Designing an antibody Fv against Drosophila PDZ domain-containing protein 8

Target sequence, from fruit fly PDZ domain-containing protein 8 (Pdzd8): HQESLRRASALVSLNFVMQFLFHEFKNSNRVRKWFYRKLSIELDELISKTTTGKLLDKLTIKELELGDQFPDVKSLSVHNVELDKDEQRIENLDLLLDINYVGNFTTSIDADMVLGKKGSITLRVKQLSGMARLQFTRKPYTHWSISFLGDPELILDIESKYQGRQMQSNITNLISNQIRKAVRRKHTLPNYKLRYKP

Starting antibody, heavy-chain and light-chain variable domains: VH: QVQLVQSGAEVKKPGASVKVSCKASGGTFSNYAIHWVRQAPGQGLEWIGYIIPLFGITYYNQKFKNRVTMTRDTSTSTAYMELSRLRSEDTAVYYCARGSYTDSGYEYFDYWGQGTTLTVSS VL: DIQMTQSPSSLSASVGDRVTITCKASQSVRYSGDSYMNWYQQKPGKAPKLLIYAASSLQSGVPSRFSGSGSGTDFTLTISPVQAEDFATYYCQQSYSDPYTFGAGTKLELK

Predicted starting complex, target first:
Amino acid sequence: HQESLRRASALVSLNFVMQFLFHEFKNSNRVRKWFYRKLSIELDELISKTTTGKLLDKLTIKELELGDQFPDVKSLSVHNVELDKDEQRIENLDLLLDINYVGNFTTSIDADMVLGKKGSITLRVKQLSGMARLQFTRKPYTHWSISFLGDPELILDIESKYQGRQMQSNITNLISNQIRKAVRRKHTLPNYKLRYKP
Amino acid sequence: QVQLVQSGAEVKKPGASVKVSCKASGGTFSNYAIHWVRQAPGQGLEWIGYIIPLFGITYYNQKFKNRVTMTRDTSTSTAYMELSRLRSEDTAVYYCARGSYTDSGYEYFDYWGQGTTLTVSS
Amino acid sequence: DIQMTQSPSSLSASVGDRVTITCKASQSVRYSGDSYMNWYQQKPGKAPKLLIYAASSLQSGVPSRFSGSGSGTDFTLTISPVQAEDFATYYCQQSYSDPYTFGAGTKLELK
Repeated sequence: HQESLRRASALVSLNFVMQFLFHEFKNSNRVRKWFYRKLSIELDELISKTTTGKLLDKLTIKELELGDQFPDVKSLSVHNVELDKDEQRIENLDLLLDINYVGNFTTSIDADMVLGKKGSITLRVKQLSGMARLQFTRKPYTHWSISFLGDPELILDIESKYQGRQMQSNITNLISNQIRKAVRRKHTLPNYKLRYKP
Repeated sequence: QVQLVQSGAEVKKPGASVKVSCKASGGTFSNYAIHWVRQAPGQGLEWIGYIIPLFGITYYNQKFKNRVTMTRDTSTSTAYMELSRLRSEDTAVYYCARGSYTDSGYEYFDYWGQGTTLTVSS
Repeated sequence: DIQMTQSPSSLSASVGDRVTITCKASQSVRYSGDSYMNWYQQKPGKAPKLLIYAASSLQSGVPSRFSGSGSGTDFTLTISPVQAEDFATYYCQQSYSDPYTFGAGTKLELK
């Protein structure tokens, strides 16, 4: 009973510290540039890896707002720890996190299409929740990776425009479904892990 | 009233190609995915893939990826599916279907074409 | 790929009966509280017709004697009471992940 109270208190402290750091640094140029670079890489893959890329001349991130909250960690547990031969360094570390995000991350992306056509999408993340695996490993190189163990709960607000006019609700809903499927394909085990190198 | 009208029956030899059309009327064409589904004689339904006419985005079932091409002509509200290197196993009725989405983003096929019968025989 | 297992493969019924058709997905098709399961009716020589979407939502123009239930992996289509025009083949279909897949079908026949 005393051990579970200490673990609960540590988790509250962790969430408080992470929220504090988030609010102190969310508008820093370095943090914003890091997120712009990561999102730009994902957009470049979309253009180069799909037949849709032949219809797009350019995607431009017009807005990137990190929102008003950091993800809340509902639980954290160590799933696996492996040490090297000399037991001096962690070789592999698996953490399981139950996260809940309601911070309204927002991005706006403009598309310049062939024949001078223009589109835009504004996406806001209302909720992202699920059990995630955060893994540190030194093989094949030192990095962290994160993935969801199952499909996360993802609720999105999407506005979309084509040639300056608001798109109909069906096409906006279609875009939302495509984003959800992409998250499932790229960020949910066993399909894919997002790797992060410190 | 939304209606999908498909092109007529086709008879082809193995190794040939077929292009089936699906013309939409009575509603907005560009904003809805057009899916293609086939049904071999006495068999169930098999999903081939879709095209999103507004953007020209396509996704193909891996079973058909090297043999299927989907296109559209927004000026005529018509979607097309071309299947190449035909085999006798491709004998089936080919349907187009309109994908509609709920506010929560789940897709269902609310309108279907009448089907196009393809016979592949030597 | 998500496999959809329907049972029974066929059944016989009289007009006025209550019939139940089941569909089991090989993995959960539930996302954000909703299940990505649709039901279609197909009569011989005709295209499929949507009956139920999102597991339990009745399509416009479909009689209320059709109902859908279930969540996650286990789904049920119920017809009560069966009418003469209901003798057809019924398919479940998941729209959760690509490729979309259908059950093998359940043929409802007049007894």

The target site centres on a helical stretch running from Asn170 to Arg185. Its early part carries hydrophobic residues, Ile171, Leu174 and Ile175, and its far end is basic, with Arg180, Lys181, Arg184 and Arg185. The site also includes target residues Asp151 to Leu154, Met113, Tyr162, Met167, Gln168 and a helix bearing Thr51, Thr52 and Leu55.

Residues are numbered sequentially along each chain, not by an antibody convention. All structures and binding outcomes here come from computation, not experiment. Each trial modifies the reference, the best design so far, which is initially the starting antibody.

1. Heavy-chain tyrosine 59 to glutamate, heavy-chain aspartate 103 to serine and light-chain arginine 30 to serine leave predicted binding as poor as before. The swaps alter charge in three binding loops, CDR-H2, CDR-H3 and CDR-L1. Neither the starting antibody nor this variant can be placed reliably on the target, so there are no contacts to compare, and the swaps are dropped.

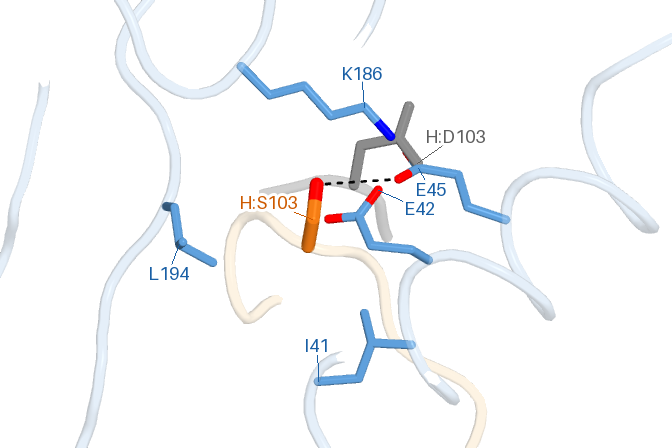
Heavy-chain aspartate 103 (gray) to serine (orange), with the old binder laid onto the new pose and target Ile41, Glu42, Glu45, Lys186 and Leu194 in blue. Here and below, any dashes link polar atoms that lie close in one sampled model; the text counts only contacts that most of the models share.

2. Heavy-chain tyrosine 59 to glycine, heavy-chain threonine 102 to serine and light-chain arginine 30 to serine bring no predicted improvement. Each shortens a side chain in one of the same three loops. The antibody's position on the target remains uncertain, and the reference stands.

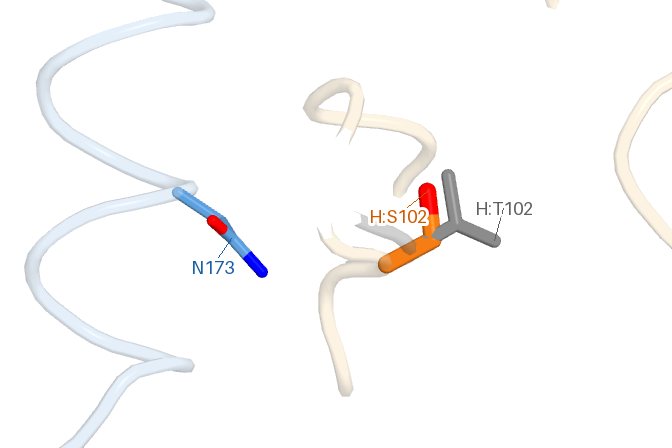
Heavy-chain threonine 102 to serine, with target Asn173.

3. With heavy-chain asparagine 31 to threonine and heavy-chain tyrosine 101 to leucine, the calculation rates the design just as poorly. Exchanging an amide for a hydroxyl in CDR-H1 and a ring for an aliphatic group in CDR-H3 yields no dependable model of the complex. Neither swap is kept.

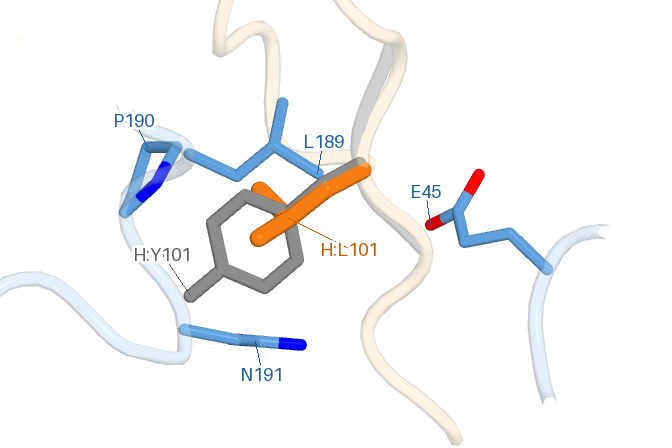
Heavy-chain tyrosine 101 to leucine, with the old binder laid onto the new pose and target Glu45, Leu189, Pro190 and Asn191.

4. Heavy-chain phenylalanine 55 to tryptophan, together with light-chain tyrosine 31 to tryptophan, is predicted to strengthen binding greatly. The complex now has a defined arrangement. Heavy-chain Trp55, in CDR-H2, rests against target Met113, Ile171 and Ile175. Light-chain Trp31, in CDR-L1, contacts target Pro152, Leu154, Arg180, Val183, Arg184 and Thr188, and hydrogen-bonds to the last. Broad rings suit both hydrophobic residues and the long stems of arginines, so these two plausibly anchor opposite ends of the helical stretch. The trial cannot divide the credit, and both swaps enter the reference.

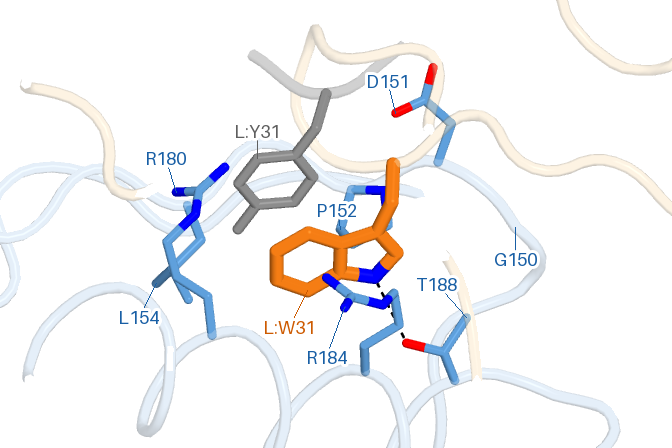
Light-chain tyrosine 31 to tryptophan, with target residues including Pro152, Leu154, Arg180, Arg184 and Thr188.

5. After heavy-chain isoleucine 57 to phenylalanine and light-chain tryptophan 31 to phenylalanine, predicted affinity is about the same. In CDR-H2, heavy-chain residue 57 trades contact with target Thr50 for Thr51 and Thr52. Light-chain Phe31 loses target Thr188 but keeps the other five partners, suggesting that ring packing matters more than the hydrogen bond. The reference is unchanged.

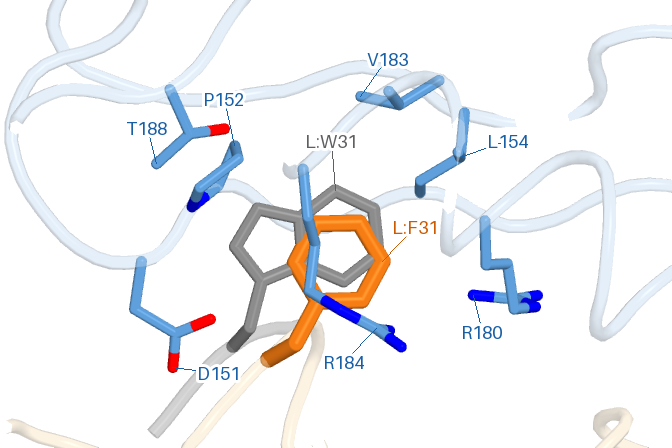
Light-chain tryptophan 31 to phenylalanine, with target residues including Pro152, Leu154, Val183 and Thr188.

6. Pairing heavy-chain serine 30 to threonine with light-chain tryptophan 31 to phenylalanine has little predicted effect on binding. Heavy-chain Ser30, in CDR-H1, has no stable partner, and threonine only grazes target Ile171. Light-chain Phe31 again keeps all its packing except that with target Thr188, and here its backbone hydrogen-bonds to target Asp151. This variant is set aside.

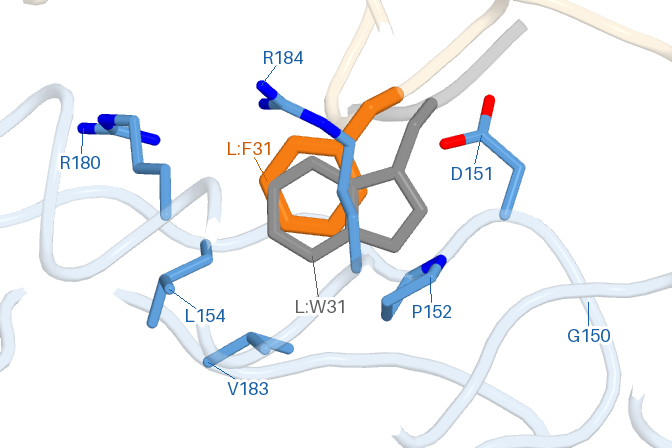
Light-chain tryptophan 31 to phenylalanine, with target residues including Asp151, Pro152, Arg180 and Arg184.

7. This trial combines heavy-chain serine 30 to threonine, asparagine 31 to serine and aspartate 103 to serine with light-chain tryptophan 31 to phenylalanine and serine 97 to aspartate. The design is predicted to bind slightly more tightly. Light-chain Asp97, in CDR-L3, forms a salt bridge with target Arg185, where serine had no lasting contact. Heavy-chain Ser31 preserves the hydrogen bonds to target Gln168 and Asn170, while its packing shifts from Ile171 to Gln168. Heavy-chain Thr30 and Ser103 make only marginal contact, and light-chain Phe31 holds the same five packing partners. The new charge pair is a reasonable explanation for the small gain, though it is not tested alone. All five swaps are carried forward.

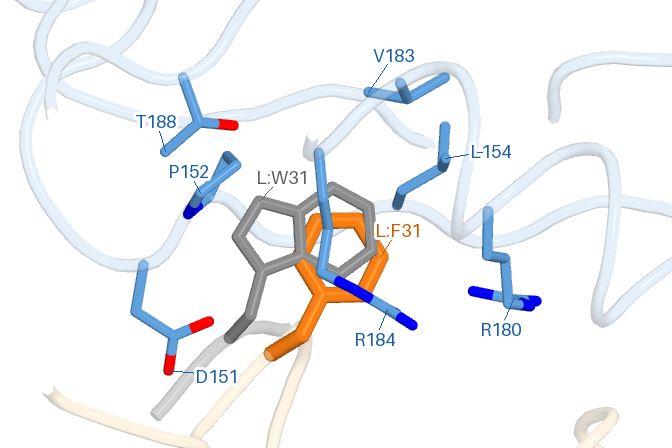
Light-chain tryptophan 31 to phenylalanine, with target residues including Leu154, Arg180, Val183 and Arg184.

8. Heavy-chain threonine 28 to serine is essentially neutral in the calculation. Without its methyl group, this CDR-H1 residue hydrogen-bonds to target Gln168 instead of packing against it. Either small polar residue appears to serve, and the reference keeps threonine.

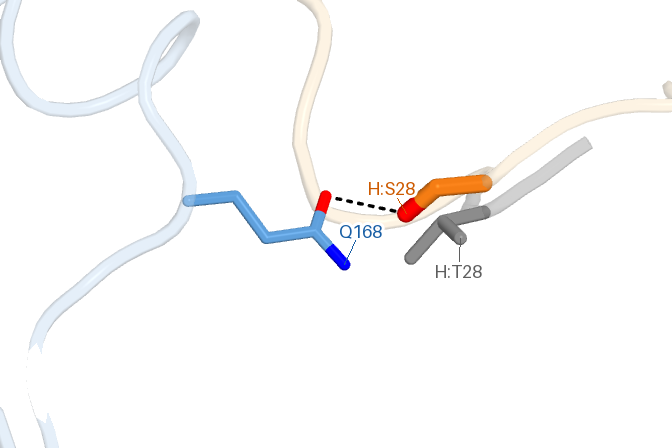
Heavy-chain threonine 28 to serine, with target Gln168.

9. Heavy-chain tyrosine 111 to valine and light-chain alanine 54 to aspartate leave predicted affinity about level. These positions, in CDR-H3 and CDR-L2 respectively, make no consistent target contact before or after, which probably explains why sizeable changes in chemistry matter so little. Neither is adopted.

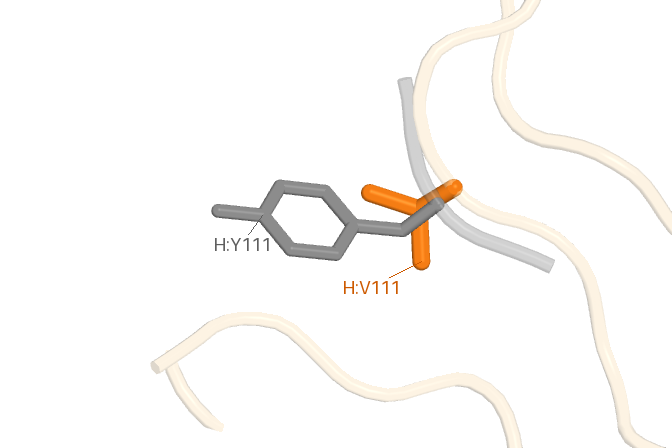
Heavy-chain tyrosine 111 to valine, with no target residue near enough to draw.

10. Heavy-chain threonine 58 to proline and heavy-chain threonine 102 to aspartate are together neither favored nor disfavored by the calculation. Proline gives up a faint CDR-H2 contact with target Thr51. Heavy-chain residue 102 still hydrogen-bonds to target Asn173 through its backbone, an interaction that need not depend on the side chain. The reference stays as it is.

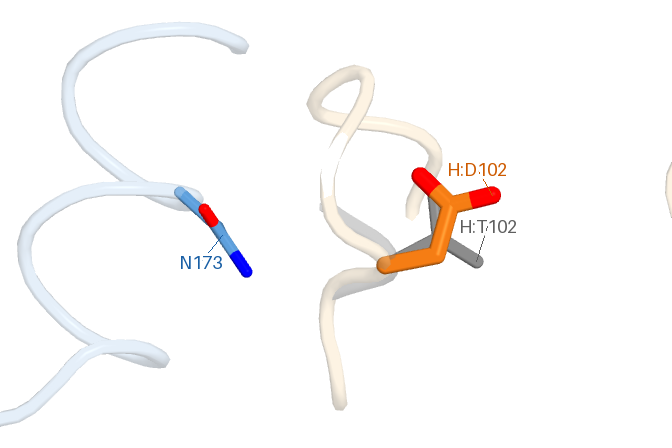
Heavy-chain threonine 102 to aspartate, with target Asn173.

11. With heavy-chain leucine 54 to isoleucine, the antibody is predicted to bind about as well as the reference. Leucine in this CDR-H2 position lies against target Tyr162 and Ile171, whereas isoleucine only brushes them. New contacts nearby, including one between heavy-chain Trp55 and target Leu55, may compensate. The variant is not taken forward.

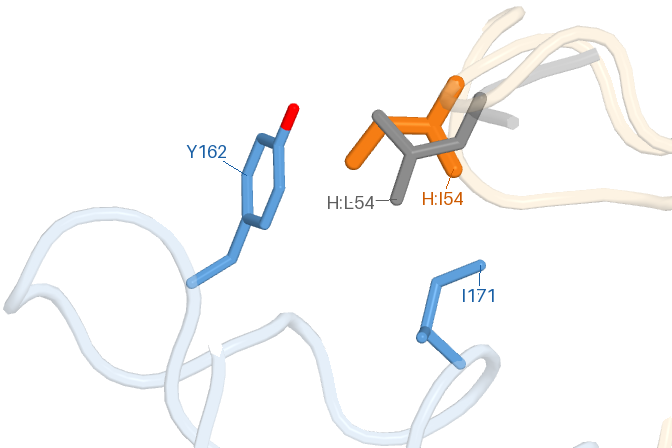
Heavy-chain leucine 54 to isoleucine, with target Tyr162 and Ile171.

12. Three heavy-chain swaps, alanine 33 to valine, leucine 54 to isoleucine and glycine 99 to alanine, are predicted to boost binding. In CDR-H1, Val33 packs against target Leu174, which alanine scarcely reaches. Heavy-chain Ile54 keeps target Tyr162 but loses Ile171, and heavy-chain Ala99, in CDR-H3, only skims target Asn170, as glycine does. Elsewhere, light-chain Tyr36 gains packing and a hydrogen bond with target Arg184. Since the isoleucine swap alone is neutral, better hydrophobic contact from valine is a likely contributor, although Ala99 could also help by stiffening its loop. This design becomes the reference.

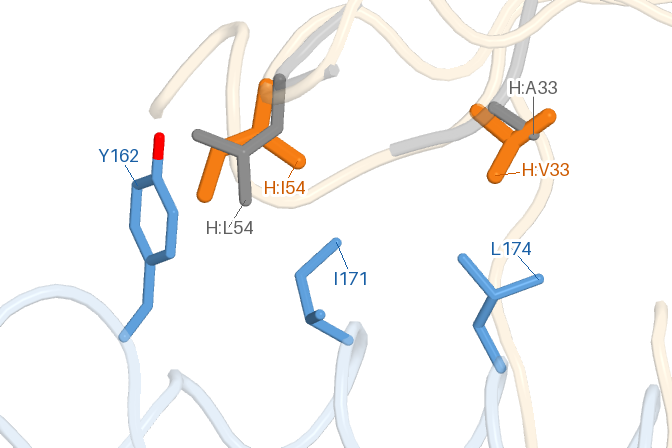
Heavy-chain leucine 54 to isoleucine and alanine 33 to valine, with target Tyr162, Ile171 and Leu174.

13. Light-chain serine 32 to histidine is predicted to weaken binding sharply. In CDR-L1, serine fits closely along target Asp151 to Leu154, with a backbone-to-backbone hydrogen bond to Pro152. Histidine loses that bond, although it adds interactions with target Leu154, Ile155 and Arg180. Across the interface, heavy-chain Ser31, Ile54 and Trp55 lose packing with target Gln168, Tyr162 and Met113, respectively. The bulky ring may shift how the whole antibody sits, so extra local contacts need not mean a better fit. The reference keeps serine.

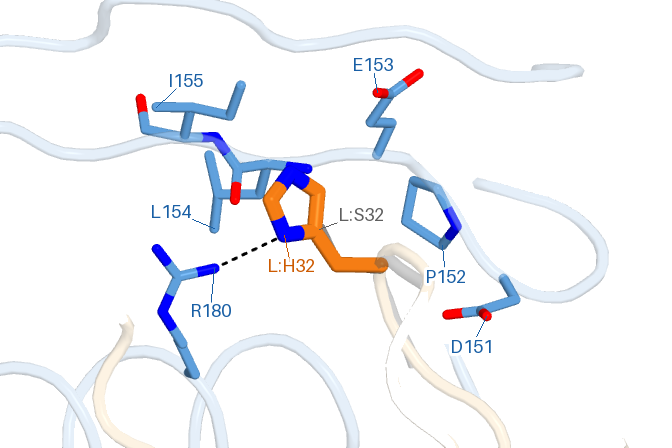
Light-chain serine 32 to histidine, with target Asp151 to Ile155 and Arg180.

14. With heavy-chain tryptophan 55 to isoleucine and light-chain serine 32 to lysine, predicted affinity is far lower. Heavy-chain Trp55 spans target Met113, Tyr162, Met167 and Ile171, but isoleucine reaches only Met113. Light-chain Lys32 loses the hydrogen bonds to target Asp151, Pro152 and Leu154, and brings a positive charge close to target Arg180. Lost packing, lost hydrogen bonds and repulsion may all contribute, in shares this trial cannot separate. Both swaps are discarded.

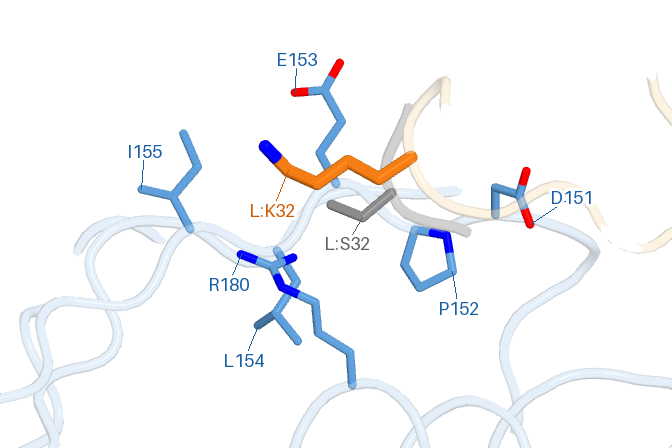
Light-chain serine 32 to lysine, with target Asp151 to Ile155 and Arg180.

The best design overall is that of trial 12, which has a confidently modelled interface and is predicted to bind far more tightly than the starting antibody. It differs from the start by heavy-chain Thr30, Ser31, Val33, Ile54, Trp55, Ala99 and Ser103, and light-chain Phe31 and Asp97.

Final sequence: VH: QVQLVQSGAEVKKPGASVKVSCKASGGTFTSYVIHWVRQAPGQGLEWIGYIIPIWGITYYNQKFKNRVTMTRDTSTSTAYMELSRLRSEDTAVYYCARASYTSSGYEYFDYWGQGTTLTVSS VL: DIQMTQSPSSLSASVGDRVTITCKASQSVRFSGDSYMNWYQQKPGKAPKLLIYAASSLQSGVPSRFSGSGSGTDFTLTISPVQAEDFATYYCQQSYDDPYTFGAGTKLELK

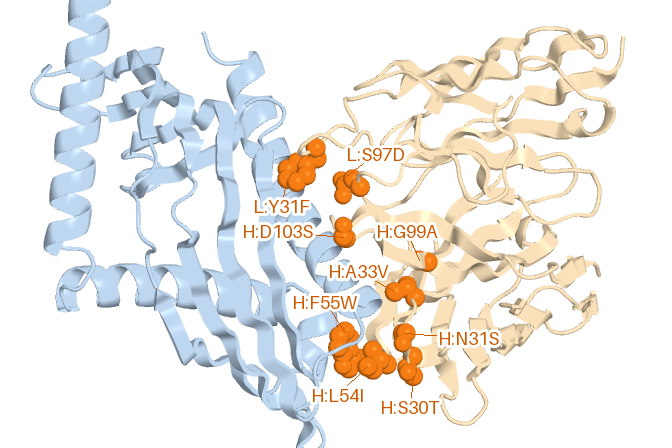
The final complex, with the target in pale blue, the antibody in pale orange and side chains that differ from the start as orange spheres.

Against this target, the predictions favor two aromatic anchors: tryptophan at heavy-chain 55, on the hydrophobic patch around target Met113 and Ile171, and phenylalanine or tryptophan at light-chain 31, between target Pro152, Leu154 and the helix. Between the anchors, the favored design covers target Leu174 with heavy-chain Val33, Ile52 and Tyr101, while the CDR-H3 backbone hydrogen-bonds to target Asn170, Asn173, Asn177 and Arg180. It also matches charges, with light-chain Asp97 facing target Arg185, light-chain Asp98 facing target Lys181 and Arg185, and light-chain Arg30 facing target Asp151.

At light-chain 32, the predictions favor a small serine that hydrogen-bonds closely along the target backbone. They argue against bulky or positively charged residues there and, less certainly, against shrinking heavy-chain Trp55. Conservative swaps at heavy-chain 28 and 54 are tolerated but offer little predicted gain on their own.